Designing a minibinder against limonene-1,2-epoxide hydrolase

A phenylalanine sits one residue from the end of limonene-1,2-epoxide hydrolase from Alphaproteobacteria, in a tail rich in glycine and proline. That tail, nearby helices and a short turn form the site for our 72-residue minibinder, which meets them with two helices.

Target sequence: MADMSTVERNENVVREMIAGWEAKDAAAIRNTFASEIVWHNMPMDPINGLDAVMAMAEPFLAACDLVEWKILQLQGVGKRVYTERVDCFELGGNRLEVPVAGAFDLNLDGKITSWRDYFDMQTWLDQGGPPFG

Starting binder: SFSEKDKKYIRSNTKFIKKLVKAVIKMVEEFLKKVANGELSDEEEERELYVVTPSIEFLASVTYNFLKRVFQ

Predicted complex (target, then binder):
């Protein structure tokens, strides 16, 4: 059921997840995810399941000097939250800034079950970003 | 020979990969220490292995992709 209080709760969960990334707080990030989460950076293959998602996120965060994900717009609709962001990272002595559009689905318990990020991989690579994939 | 842009890319990613290696090694070391000290139940051991193993795979993938991109 996606009334206005549920939509607002879902928006807050996504804000908490983003804040967790900026704080490099793996436990806070993990707490926003459902066990069945699918994380799909659209230029890459999806990552299925909470353990696999955290296995990438934790060492990545430990290797980053700074994470700053600027929310330009955030709006919940039903079980979904949309964001427009500029995701800034400092890593390897380099600053990267990537425009991203995100779509998040949440379950009735307010856990993220689907996270799709749409962005241009070449923008990341042209700025010297590590070649994920 | 490598251009200055290529050299910058190599230096930056070398620093990042070095930190990634340290993070993954630390995860492995902490896991193995707990196993050796008998600090984990069988269930906890299995759960931590499911995090450590994919982390090693992630490191290997980034390193391979970096080398492939640089020397292609």
């Amino acid at each position: 059921m996606a009334d206005m209080s549920t939509v607002e709760r879902n928006e807050n969960v996504v804000r908490e997840m983003i804040a967790g990334w900026e704080a490099k707080d793996a436990a806070a990030i993990r707490n926003t995810f459902a066990s069945e989460i699918v994380w799909h950076n659209m230029p890459m293959d999806p990552i299925n399941g909470l353990d696999a998602v955290m296995a990438m996120a934790e060492p990545f965060l430990a290797a980053c000097d700074l994470v700053e994900w600027k929310i330009l717009q955030l709006q919940g609709v039903g079980k979904r939250v949309y964001t427009e962001r500029v995701d800034c990272f400092e890593l390897g002595g380099n600053r990267l800034e990537v425009p991203v559009a995100g779509a998040f689905d949440l379950n009735l318990d307010g856990k993220i079950t689907s996270w799709r990020d749409y962005f241009d991989m070449q923008t990341w690579l042209d700025q010297g970003g590590p070649p994920f994939g | 020979s490598f251009s200055e842009k290529d050299k910058k890319y190599i230096r930056s990613n070398t620093k990042f990969i070095k930190k990634l290696v340290k993070a993954v090694i630390k995860m492995v070391e902490e896991f193995l220490k707990k196993v050796a000290n008998g600090e984990l139940s069988d269930e906890e051991e299995e759960r931590e292995l499911y995090v450590v193993t994919p982390s090693i795979e992630f490191l290997a993938s980034v390193t391979y992709n970096f080398l492939k991109r640089v020397f292609q």

Every structure and change in binding described here is computed, not measured. Each variant is compared with the reference, the best design so far, and all replacements are in the binder.

1. Problem: On binder helix 1, F16 nestles among target F60, A63, L91, P130 and F132. What does F16L do? Solution: It brings a large predicted loss, and the binder can no longer be placed reliably. Leucine is also hydrophobic, so this pocket probably needs the size and flat shape of the ring.

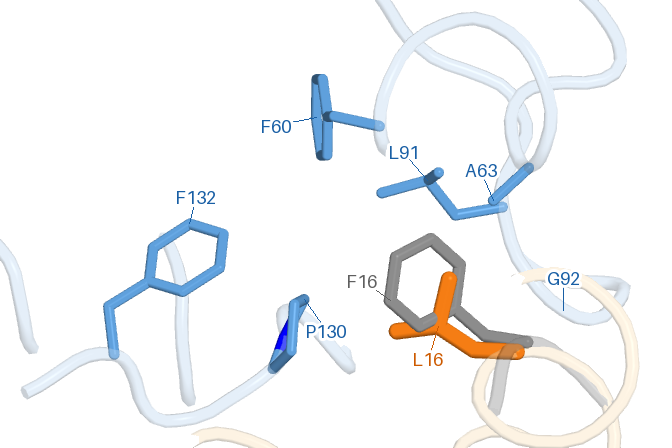
F16L beside target F60, L91, P130 and F132, with the old side chain gray, the new one orange and target residues blue. The close-ups each come from a single predicted structure, whose polar contacts are dashed; only those that persist from model to model count as bonds in the text.

2. Problem: Binder K15 rests on target G92, F16 fills the pocket, and F66 on helix 2 meets target P131. How do K15R, F16V and F66Y fare together? Solution: They are predicted to be very harmful, leaving no dependable binding arrangement. Valine may underfill the pocket, though its effect cannot be separated from the others.

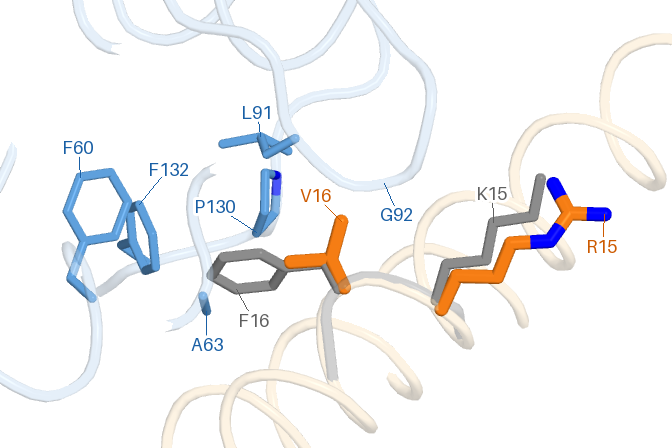
F16V and K15R, overlaid on the reference pose near target F60, L91, G92 and F132.

3. Problem: V51 on binder helix 2 leans against target A55. What happens with V51S? Solution: This is a predicted gain, and the variant becomes the reference. Serine only grazes target A55. A small polar group may suit this edge of the interface, but the contacts do not explain the improvement.

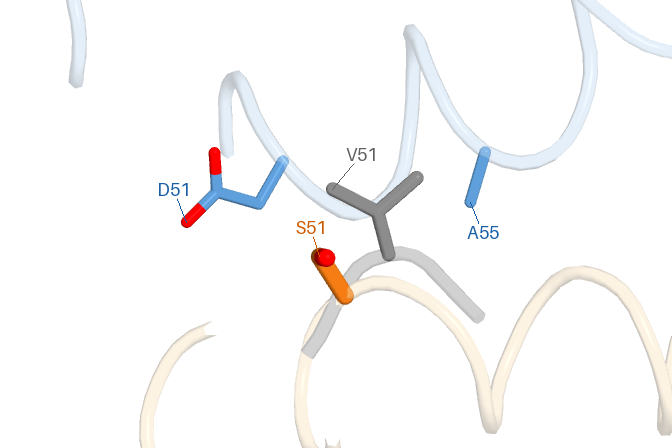
V51S next to target D51 and A55.

4. Problem: N13 on binder helix 1 hydrogen bonds to the backbone of target G128. What comes of N13Y? Solution: The replacement is predicted to be harmful. Tyrosine finds no lasting contact, although binder S12 gains a hydrogen bond to target N94. The short amide seems to reach the tail's backbone in a way the long ring cannot.

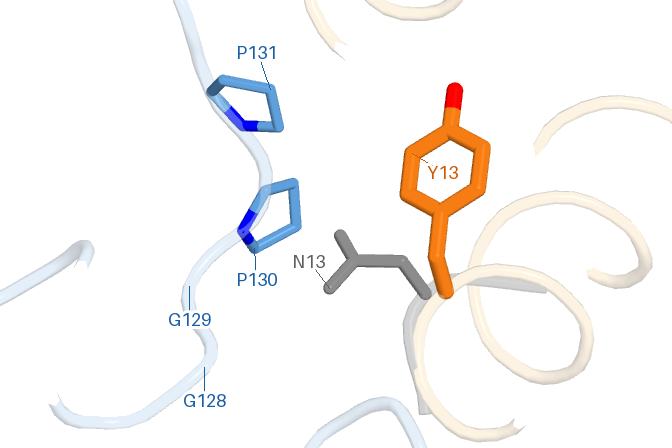
N13Y alongside target G128, G129, P130 and P131.

5. Problem: R47 on binder helix 2 just brushes target D51. Does R47H make a difference? Solution: It is predicted to be harmless but no better, so the reference stays. Histidine hydrogen bonds to target D51, while binder Y9 loses a hydrogen bond to the backbone of target G129. The two effects may cancel.

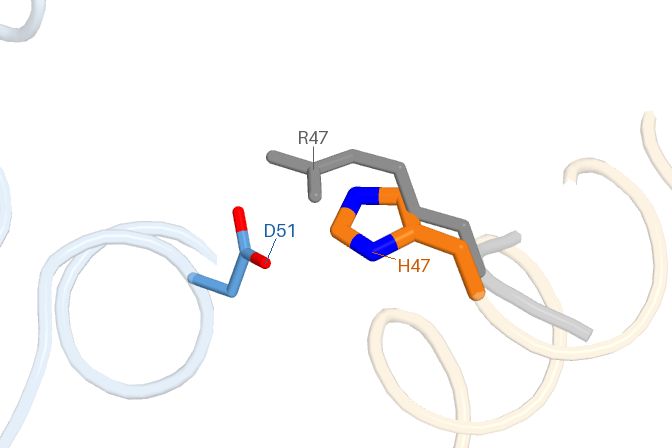
R47H near target D51.

6. Problem: Binder Y9 and N13 hold the target's tail at G128 and G129, while F58 on helix 2 lies against target M56, F60 and F132. What follows from Y9F, N13G and F58M? Solution: The set gives a predicted loss. Positions 9 and 13 let go of the tail, and M58 trades target F60 for P59. Binder F66 also leaves target P131, though S12 gains a hydrogen bond to target N94. A looser hold on the tail is a plausible cause, but no replacement is isolated.

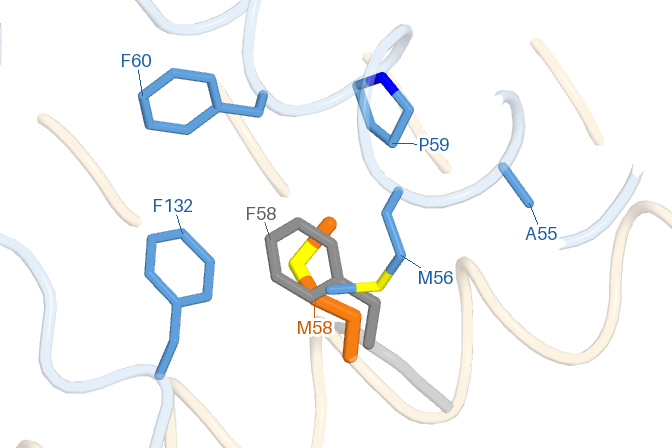
F58M among target M56, P59, F60 and F132.

7. Problem: Along binder helix 1, F16 occupies the pocket, K19 touches target A63 and forms a salt bridge with D65, and V24 skims target P59. What about F16W, K19L and V24A? Solution: The predicted loss is large, and the binder's position becomes uncertain. Tryptophan may be too bulky and leucine cannot form the salt bridge, so either could contribute.

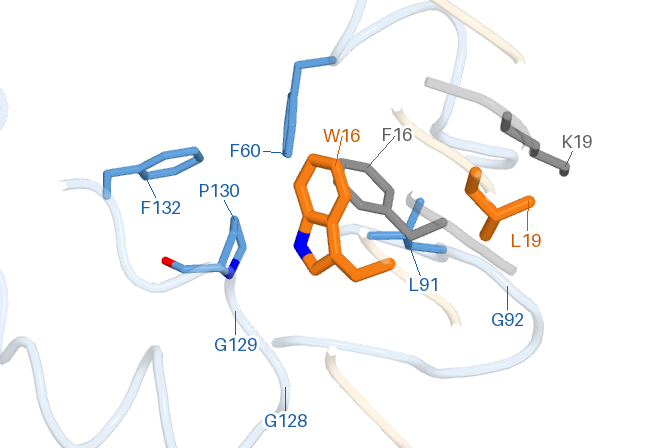
F16W and K19L with target F60, L91, P130 and F132.

8. Problem: S12 on binder helix 1 hydrogen bonds to the backbone of target G92. How does S12Q compare? Solution: Predicted binding is essentially unchanged, and serine stays. Glutamine lies against target G92 and N94 and hydrogen bonds to the latter, but binder Y9 loses its bond to target G129. This looks like an even exchange.

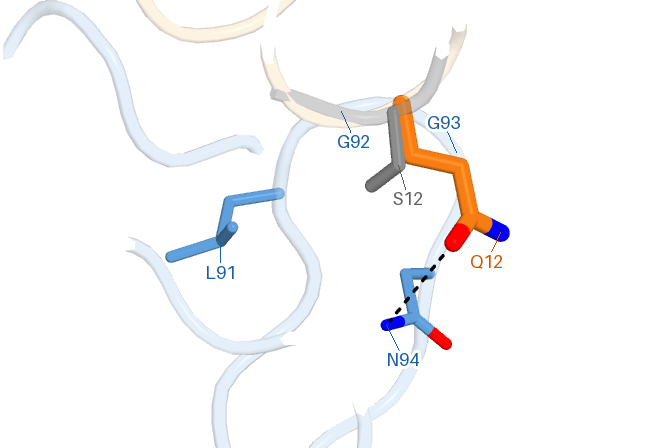
S12Q beside target L91, G92, G93 and N94.

9. Problem: D6 on binder helix 1 has no persistent target partner. What is the effect of D6Q? Solution: It is predicted to be neutral and is not kept. Glutamine finds no partner either, which suggests this charge matters little. The bond from binder Y9 to target G129 drops out without evident cost.

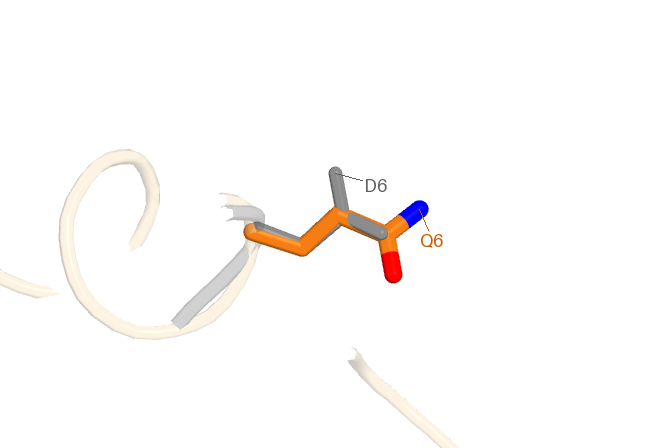
D6Q, with no target residue close enough to be drawn.

10. Problem: Binder S12 still bonds to the backbone of target G92. What does S12I do there? Solution: It is predicted to be helpful and joins V51S in the reference. Isoleucine touches target G92, N94 and G128, spanning the turn and the tail. Binder K5 gains a salt bridge with target D126, while F16 loses contact with target F132. Nonpolar packing across both loops probably outweighs serine's hydrogen bond.

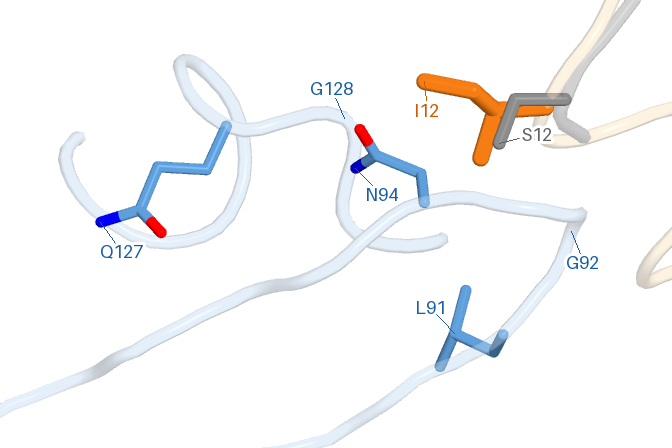
S12I with target L91, G92, N94, Q127 and G128.

11. Problem: S55 on binder helix 2 sits against target A55 and hydrogen bonds to its backbone. What happens when S55A removes the hydroxyl? Solution: The replacement is predicted to be harmless, and the reference is unchanged. Alanine keeps the packing, so the hydrogen bond appears dispensable. Target P59 gains contact with binder V24 and loses it with F58.

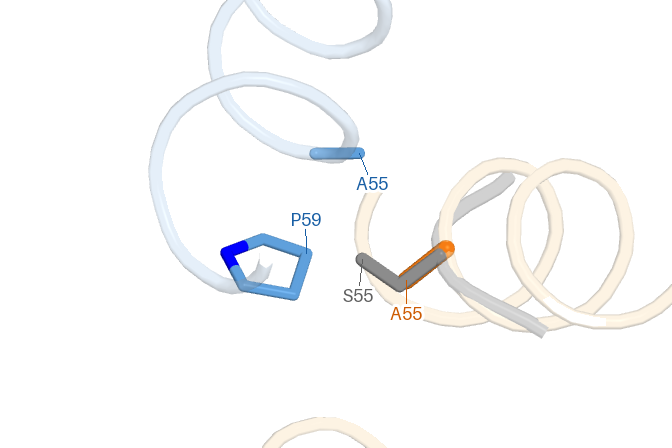
Binder replacement S55A near target A55 and P59.

12. Problem: On binder helix 2, Y50 has no stable contact, while P54 and S55 both meet target A55. How do Y50F, P54V and S55A do together? Solution: They yield a predicted gain, and all three enter the reference. F50 settles against target D51 and A52, V54 retains target A55, and the new alanine lightly touches target A55 and P59. Binder R47 forms a salt bridge with target D51, though it nears the like-charged target R30, and binder F58 leaves target P59. Since S55A alone is neutral, the benefit may come from the ring's new packing or from removing a proline that strains the helix.

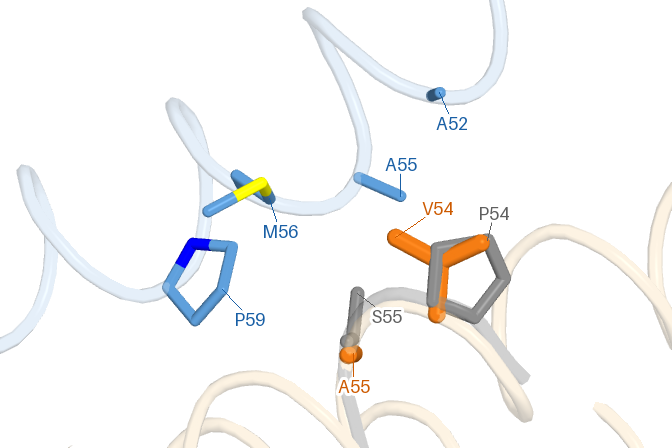
P54V and S55A facing target A52, A55, M56 and P59.

13. Problem: Binder I12 spans the two loops, L20 covers target P59 and A63, and F58 meets target M56, F60 and F132. What results from I12D, L20S and F58W? Solution: A large predicted loss follows. D12 no longer reaches target G128, S20 scarcely meets leucine's partners, and Y9 loses its bond to target G129. W58 and V24 add contacts with target P59, and F16 regains target F132. These additions apparently cannot offset putting polar groups where hydrophobic ones fit, although the larger ring could also be at fault.

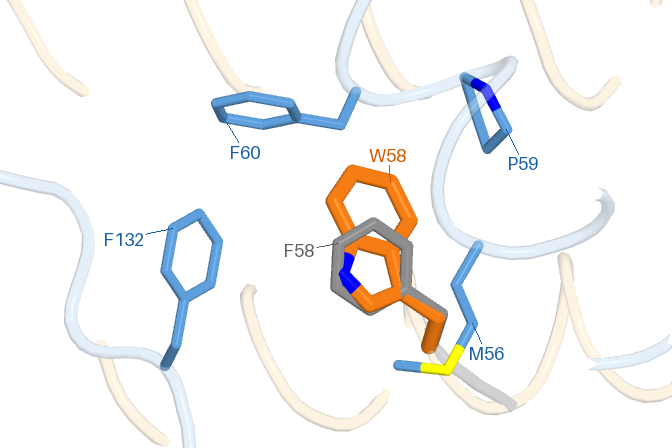
F58W among target M56, P59, F60 and F132.

14. Problem: K5 on binder helix 1 now makes only glancing contact with target D126. Does K5A matter? Solution: There is no predicted gain or loss, and lysine stays. Alanine has no regular contact, suggesting that this peripheral charge pair contributes little.

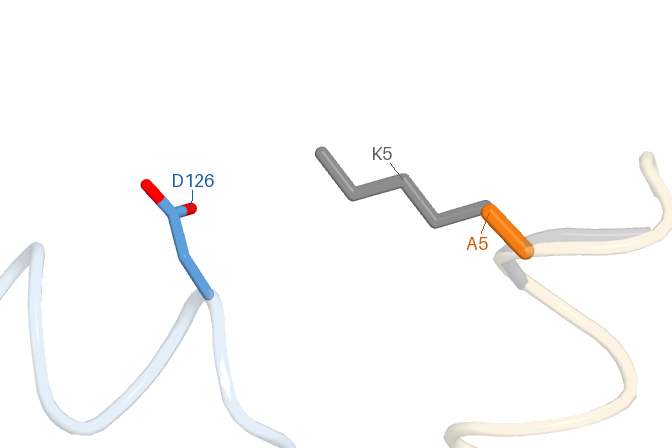
K5A near target D126.

15. Problem: Binder K15 touches target G92, F16 sits in the pocket, and K19 engages target A63 and D65. What do K15Q, F16N and K19L do? Solution: The combination is predicted to be very harmful, and no trustworthy placement emerges. A polar amide in a greasy pocket is a likely cause, perhaps compounded by removing the salt bridge.

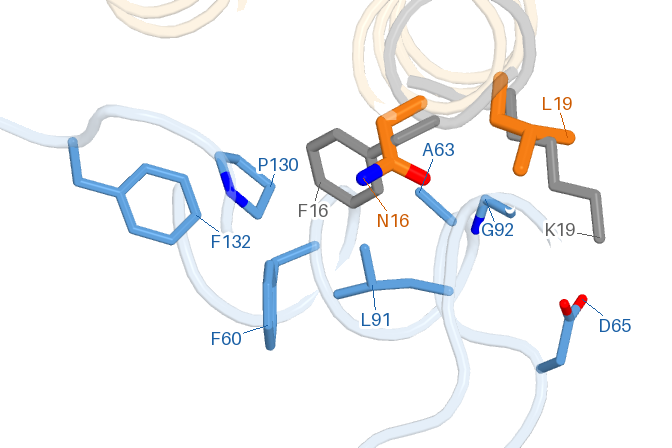
F16N and K19L, overlaid on the reference pose near target F60, A63, D65 and L91.

16. Problem: Binder Y9 holds target G128 and G129, V54 touches target A55, and F58 lies on target M56, F60 and F132. Where do Y9K, V54P and F58V lead? Solution: They produce a large predicted loss. K9 shifts to target D126, P54 keeps target A55, and V58 falls short of target F60. Binder R47 loses its salt bridge and F50 loses target A52, although F16 and R69 pick up target F132 and P131, respectively. Both missing rings and the restored proline may share the blame.

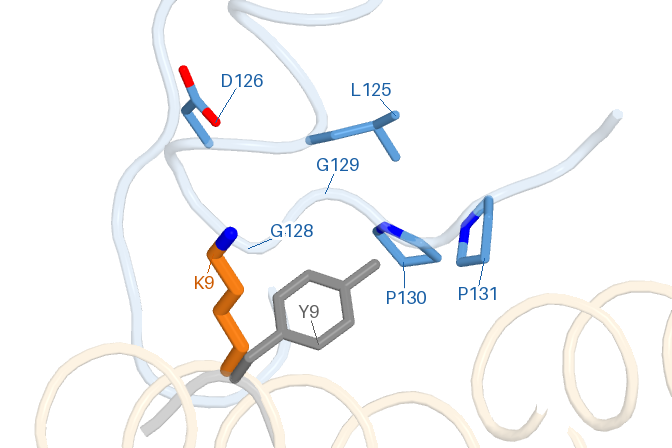
Y9K beside target L125, D126, G128 and G129.

17. Problem: K8 on binder helix 1 is in faint contact with target N94. What does K8N change? Solution: Predicted binding stays about level, and the reference stands. Asparagine makes no sustained contact, so there is probably little here to lose.

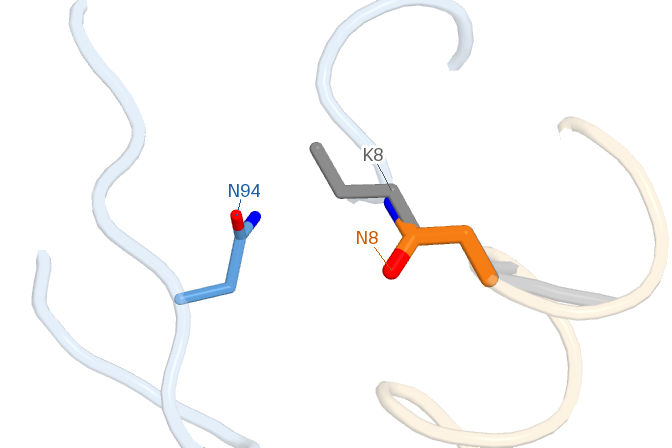
K8N near target N94.

The best design is variant 12, which carries S12I, Y50F, V51S, P54V and S55A. It shows a large predicted gain over the start, and its interface is modelled with confidence.

Final binder: SFSEKDKKYIRINTKFIKKLVKAVIKMVEEFLKKVANGELSDEEEERELFSVTVAIEFLASVTYNFLKRVFQ

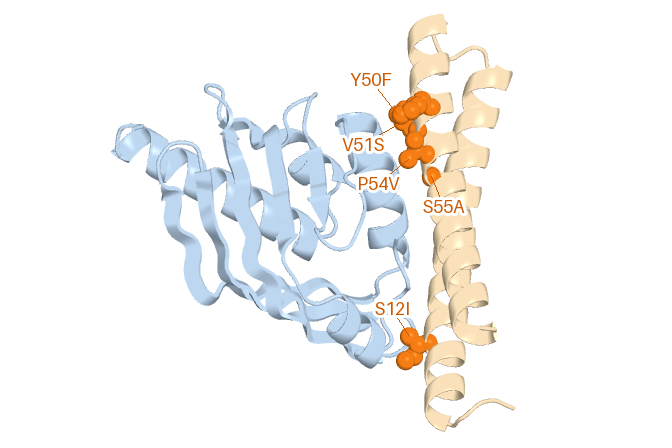
The final complex, with the target pale blue, the binder pale orange and side chains that differ from the start as orange spheres.

The predictions favor a hydrophobic core built on two binder phenylalanines. F16 fits among target F60, A63, L91 and P130, and every variant that replaces it suffers a large predicted loss. F58 covers target M56, F60 and F132, though its replacements appear only in combinations. Around them, binder L20, A23 and M27 cover target P59, while V62, N65, F66 and R69 line the target's end.

At the loops, the models favor a branched hydrophobic residue at binder position 12 and a short amide at 13 that bonds to the target backbone. The best design also keeps Y9 on the tail and K19 paired with target D65. On helix 2, the predictions favor a small serine at 51 and, as a group, F50, V54 and alanine at 55.

They argue against resizing the core rings, putting aspartate at 12 or serine at 20, or restoring proline at 54, although most of that evidence comes from combined replacements. Changing the binder's outlying charges at 5, 6 and 8 makes little predicted difference.